Engineer: What surface does this nanobody cover on its target, a flowering-plant protein with an NADH:ubiquinone oxidoreductase intermediate-associated protein 30 domain?

The target sequence is: MQFDGFIDLEAYDTIALRIKGDGRCYISTIYTENWVNSPGQMEDNSWQSFVFVPKDNWYIAKIPLDHYLPTWRGNVIEAKLEMNPSRILGMSLSVNADGGVPGANSGPGDFKLEIDWIKALRTQ

The starting nanobody is: QVQLQESGGGLVQAGGSLRLSCAASGRTRRISISGWFRQAPGKEREFVAAVFSNGGGTYNADSVKGRFTISRDNAKNTVSLQMNSLKPEDTAVYYCAALLFPGRPFDNADYWGQGTQVTVSS

Analyst: It covers a largely hydrophobic strand face around target F50, a neighbouring stretch from D66 to E82, and a glycine-rich loop carrying target V101. Numbering runs sequentially along each chain, with no antibody scheme. All structures and binding outcomes here are computed predictions, judged by a model's score for the interface, and none is measured.

Engineer: What does F52Y do in the binder's CDR2?

Analyst: The variant is superior by the score and becomes the parent. The phenylalanine rests against target V101. Tyrosine keeps that contact, reaches the target's own F52 and hydrogen-bonds to the V101 backbone. The added hydroxyl probably helps by giving that loop a polar partner without sacrificing the ring.

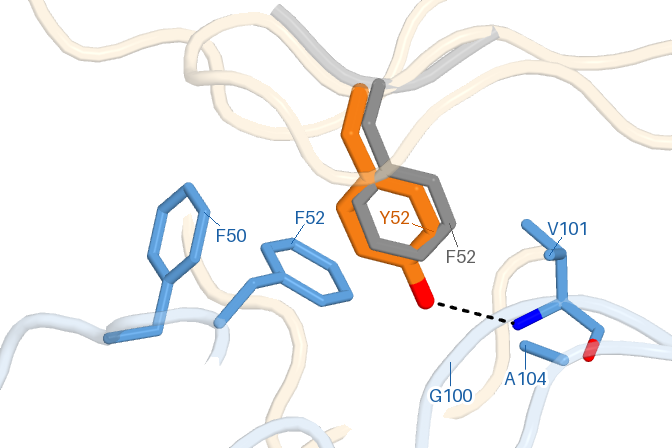
Binder edit F52Y near target F50, F52 and V101, with the old side chain gray, the new one orange and target residues blue. These views use one predicted model apiece and draw its polar contacts as dashes; a bond that most other predictions lack is treated as absent in the text.

Engineer: And F101L, in CDR3?

Analyst: The score is about level, so the parent stays. The binder's phenylalanine lies against target I27, Q48, T71 and V76. Leucine keeps Q48 and V76 and trades the others for S49 and L69, which suggests this patch accepts a greasy side chain without needing an aromatic one.

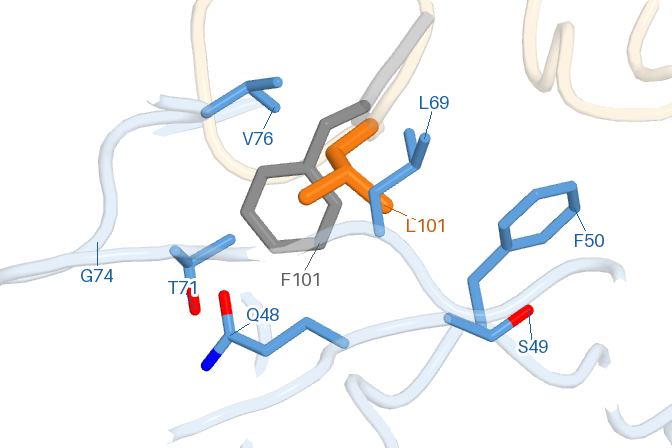
Binder edit F101L among target Q48, S49, L69, T71 and V76.

Engineer: What about P102H next door?

Analyst: By the score it is far inferior. The binder's proline touches target F50 while its backbone hydrogen-bonds to target N96 and G100. Histidine retains only the F50 contact. Proline's rigidity may hold CDR3 in a shape that fits here.

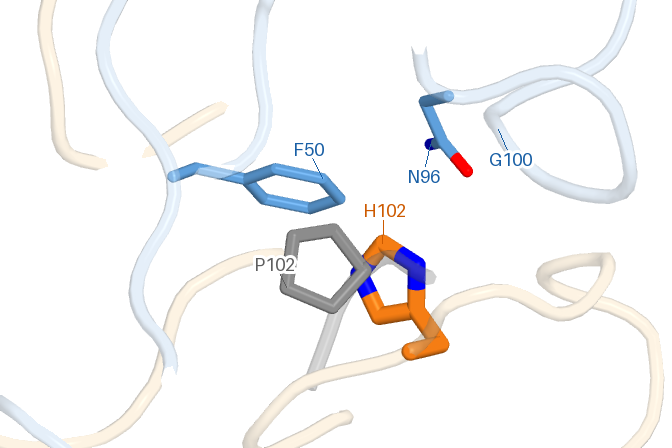
Binder edit P102H beside target F50, N96 and G100.

Engineer: How does R30N/S32T/I33L/A50K fare, across CDR1 and CDR2?

Analyst: It is far inferior by the score, and the model cannot place it reliably. In the parent, binder R30 hydrogen-bonds to the backbone of target Y68, A79 and L81, S32 touches target F50, and I33 and A50 sit against target V101. A long, charged lysine might crowd that valine, but no single edit can be blamed.

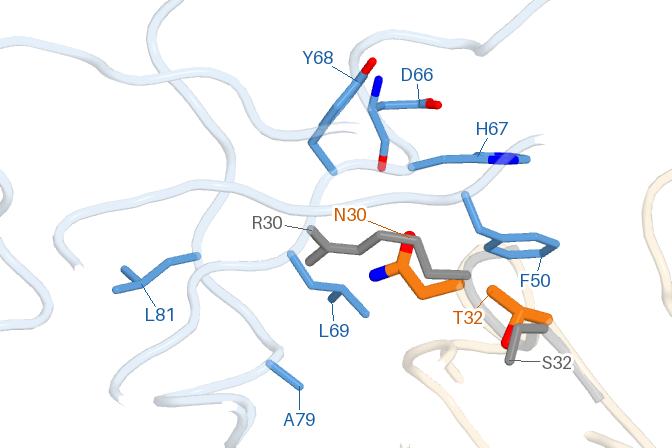
Binder edits R30N and S32T laid onto the parent's pose, near target F50, D66, H67 and L69.

Engineer: What happens with R29N/R30G/N54L/F101L?

Analyst: This combination is superior by the score, and all four edits carry forward. At binder position 29, asparagine gives up salt bridges to target D66 and E82 but hydrogen-bonds to the D66 backbone and leans on H67. Glycine at 30 sheds the arginine's hydrogen bonds and only grazes target H67 and L69. In CDR2, L54 loses a hydrogen bond to the target F50 backbone but spreads across F50, P64 and H67, while L101 meets target Q48, L69 and V76. Broader hydrophobic contact may outweigh the lost polar bonds. F101L alone makes little difference, and the credit cannot be divided.

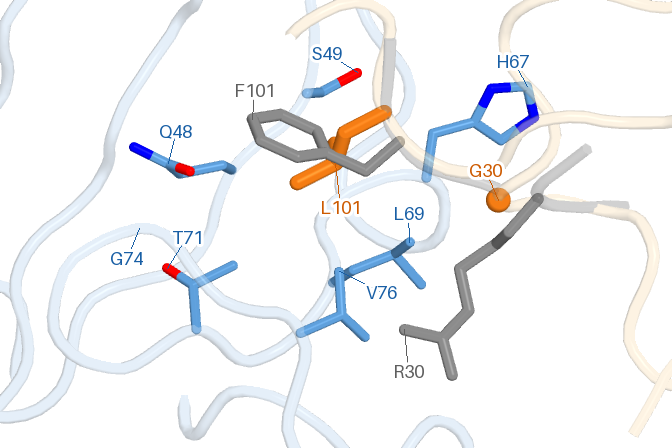
Binder edits F101L and R30G near target Q48, H67, L69 and V76.

Engineer: From that parent, what does L54V do?

Analyst: The score rates it far inferior. Valine loses leucine's contacts with target F50, P64 and H67, instead touching V51 and pairing backbones with target F52. A short side chain that branches close to the backbone probably cannot span the original patch.

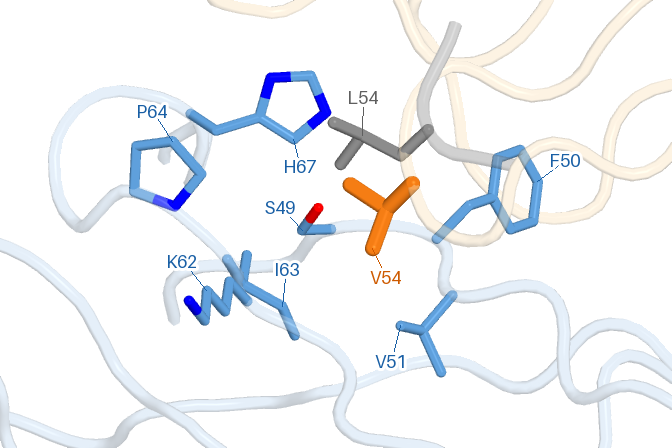
Binder edit L54V near target F50, V51, P64 and H67.

Engineer: And R27S/G30Y/L54R/P105A?

Analyst: It comes out roughly even by the score and is not kept. Binder S27 loses the arginine's hydrogen bond to the target A79 backbone, while Y30 gains contact with target H67, Y68 and L69. R54 still lies on target F50 and hydrogen-bonds to its backbone, S49 and H67. Binder position 105 only brushes the glycine-rich loop either way. Gains and losses may cancel.

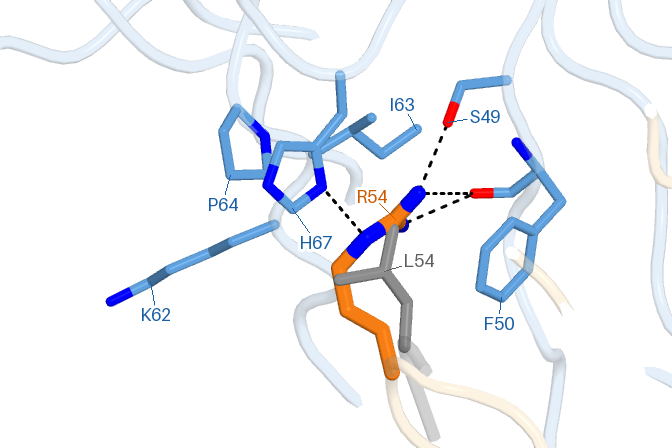
Binder edit L54R near target S49, F50, P64 and H67.

Engineer: What does the model make of Y52R?

Analyst: That variant is far inferior by the score, with no dependable binding pose. The binder's tyrosine sits among target C25, F50 and V101. A flexible, charged side chain probably suits that nonpolar site poorly, whereas both aromatic residues fit.

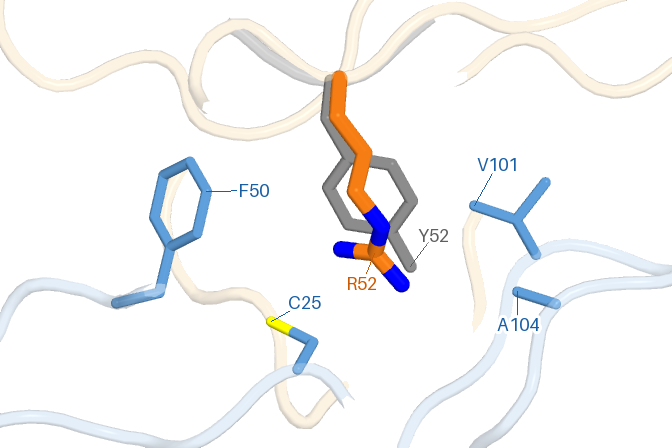
Binder edit Y52R laid onto the parent's pose, near target C25, F50 and V101.

Engineer: How about G103K in CDR3?

Analyst: Superior by the score, it becomes the new parent. The binder's glycine makes only glancing contact. Lysine lies along target I27 and N96 and hydrogen-bonds to Q48 and the G74 backbone. It seems to fill unused space, its carbon chain providing contact and its amine finding polar partners.

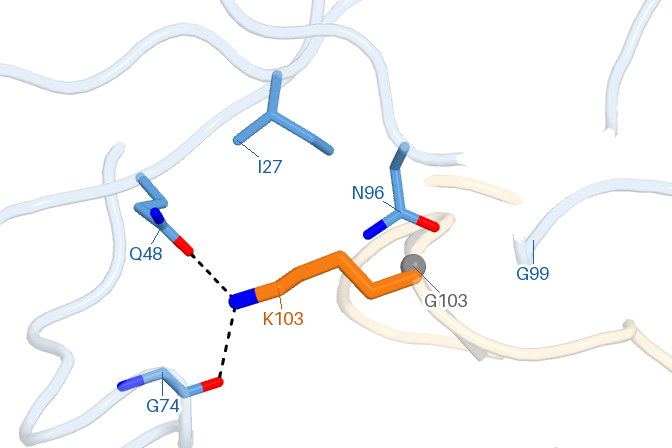
Binder edit G103K among target I27, Q48, G74 and N96.

Engineer: What comes of G30S/I33V/S53N/F106G?

Analyst: The result is far inferior by the score, and its placement is uncertain. In the parent, binder G30 and S53 hardly meet the target, but I33 and F106 both press on target V101, and F106 also shares a backbone hydrogen bond with target G100. Shrinking both may loosen the hold on that loop, though neither edit is isolated.

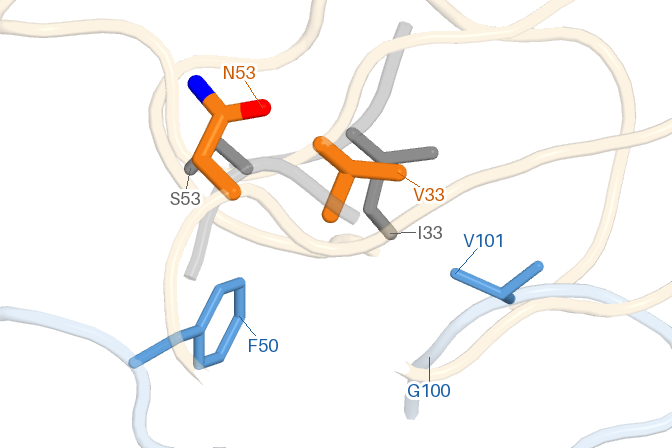
Binder edits I33V and S53N near target F50, G100 and V101.

Engineer: And Y59V, in CDR2?

Analyst: The score hardly moves, and the parent stands. The binder's tyrosine covers target V101, G103 and A104, whereas valine touches target P102 and G103. Nearby contacts rearrange, so this edge seems able to accommodate a smaller residue.

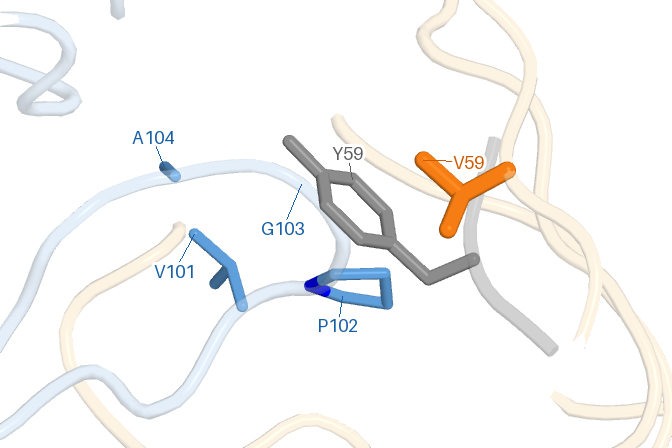
Binder edit Y59V beside target V101, P102, G103 and A104.

Engineer: What about R104K in CDR3?

Analyst: It is effectively tied by the score and is not adopted. Both binder residues hydrogen-bond to target G100 from backbone to backbone, which probably explains why the swap matters little.

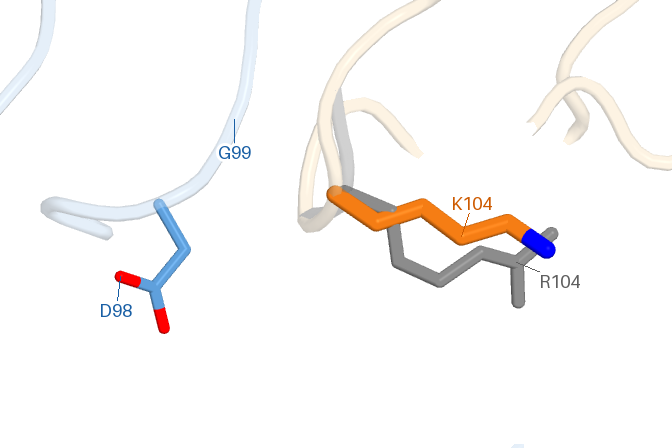
Binder edit R104K near target D98 and G99.

Engineer: How does S32F do in CDR1?

Analyst: By the score it is comparable, leaving the parent in place. Serine touches target F50, and phenylalanine adds target C25 and V101. However, binder Y52 loses F50 and binder A50 loses V101, so the ring may simply take over its neighbours' contacts.

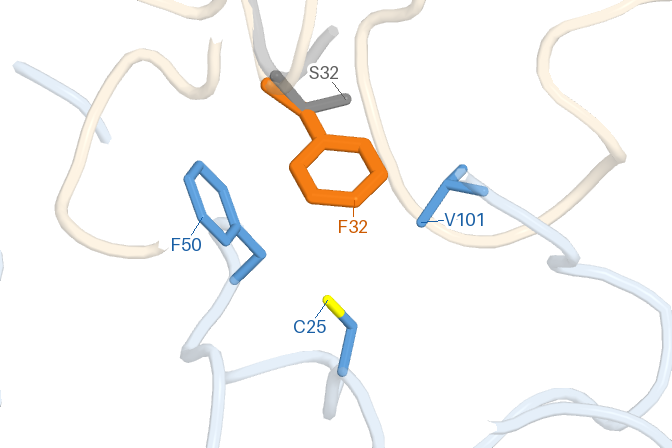
Binder edit S32F against target C25, F50 and V101.

Engineer: What does L101N do in CDR3?

Analyst: This one is inferior by the score. The binder's leucine contacts target Q48, S49 and V76, and asparagine keeps only V76. Binder Y52 and L54 also slip off target F50. Since phenylalanine and leucine do about equally well, the site appears to prefer nonpolar bulk.

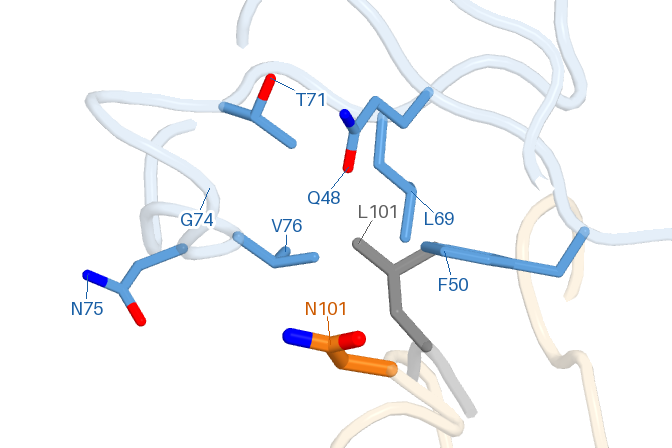
Binder edit L101N near target Q48, F50, L69 and V76.

Engineer: And N29R, restoring the starting residue?

Analyst: The score is much the same, so asparagine remains. Both residues touch target D66 and use their backbone to hydrogen-bond with H67. Arginine adds a salt bridge to D66, while binder R27 loses its bond to target A79. The charge pair brings no evident net gain.

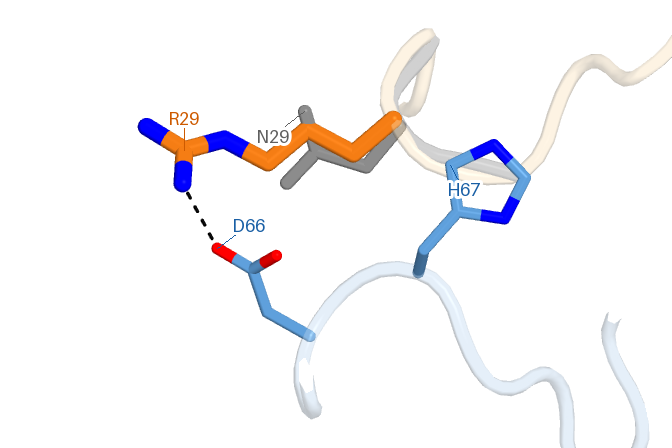
Binder edit N29R beside target D66 and H67.

Engineer: What about S53T in CDR2?

Analyst: It is essentially unchanged by the score and is not kept. Both binder residues merely skim target F50, so the extra methyl group apparently has little to act on.

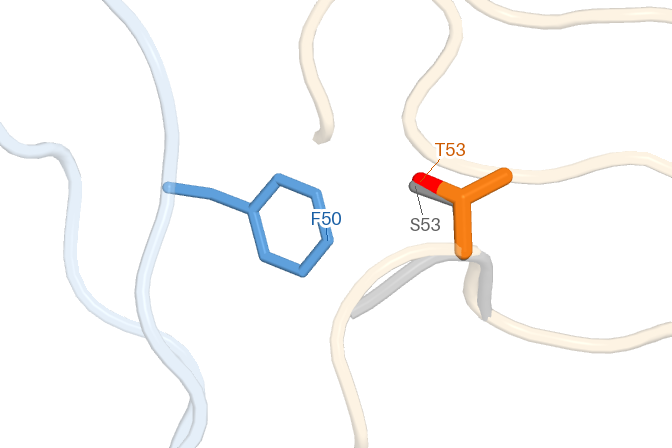
Binder edit S53T near target F50.

Engineer: Which design is best overall?

Analyst: The one carrying R29N/R30G/F52Y/N54L/F101L/G103K. It is far superior to the start by the score, and its predicted interface is confident.

Its sequence is: QVQLQESGGGLVQAGGSLRLSCAASGRTNGISISGWFRQAPGKEREFVAAVYSLGGGTYNADSVKGRFTISRDNAKNTVSLQMNSLKPEDTAVYYCAALLLPKRPFDNADYWGQGTQVTVSS

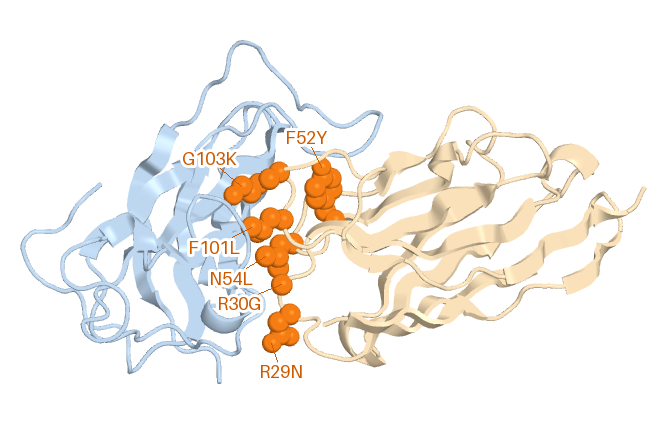
The final complex, with the target pale blue, the binder pale orange and side chains that differ from the start as orange spheres.

Engineer: So what does this target want from a binder?

Analyst: The predictions favor hydrophobic cover over target F50 and V101. On the binder, that means an aromatic at 52, preferably tyrosine, and a side chain with leucine's reach at 54. Binder I33, A50 and F106 also surround target V101, though their individual importance is untested. In CDR3, the predictions favor leucine or phenylalanine at 101 against target V76, proline at 102, and lysine at 103 reaching target Q48 and G74. Binder positions 29, 32, 53, 59 and 104 tolerate the single edits tried, and CDR1 salt bridges look dispensable. They argue against arginine at 52, valine at 54, asparagine at 101, histidine at 102, and changing several residues around target V101 at once.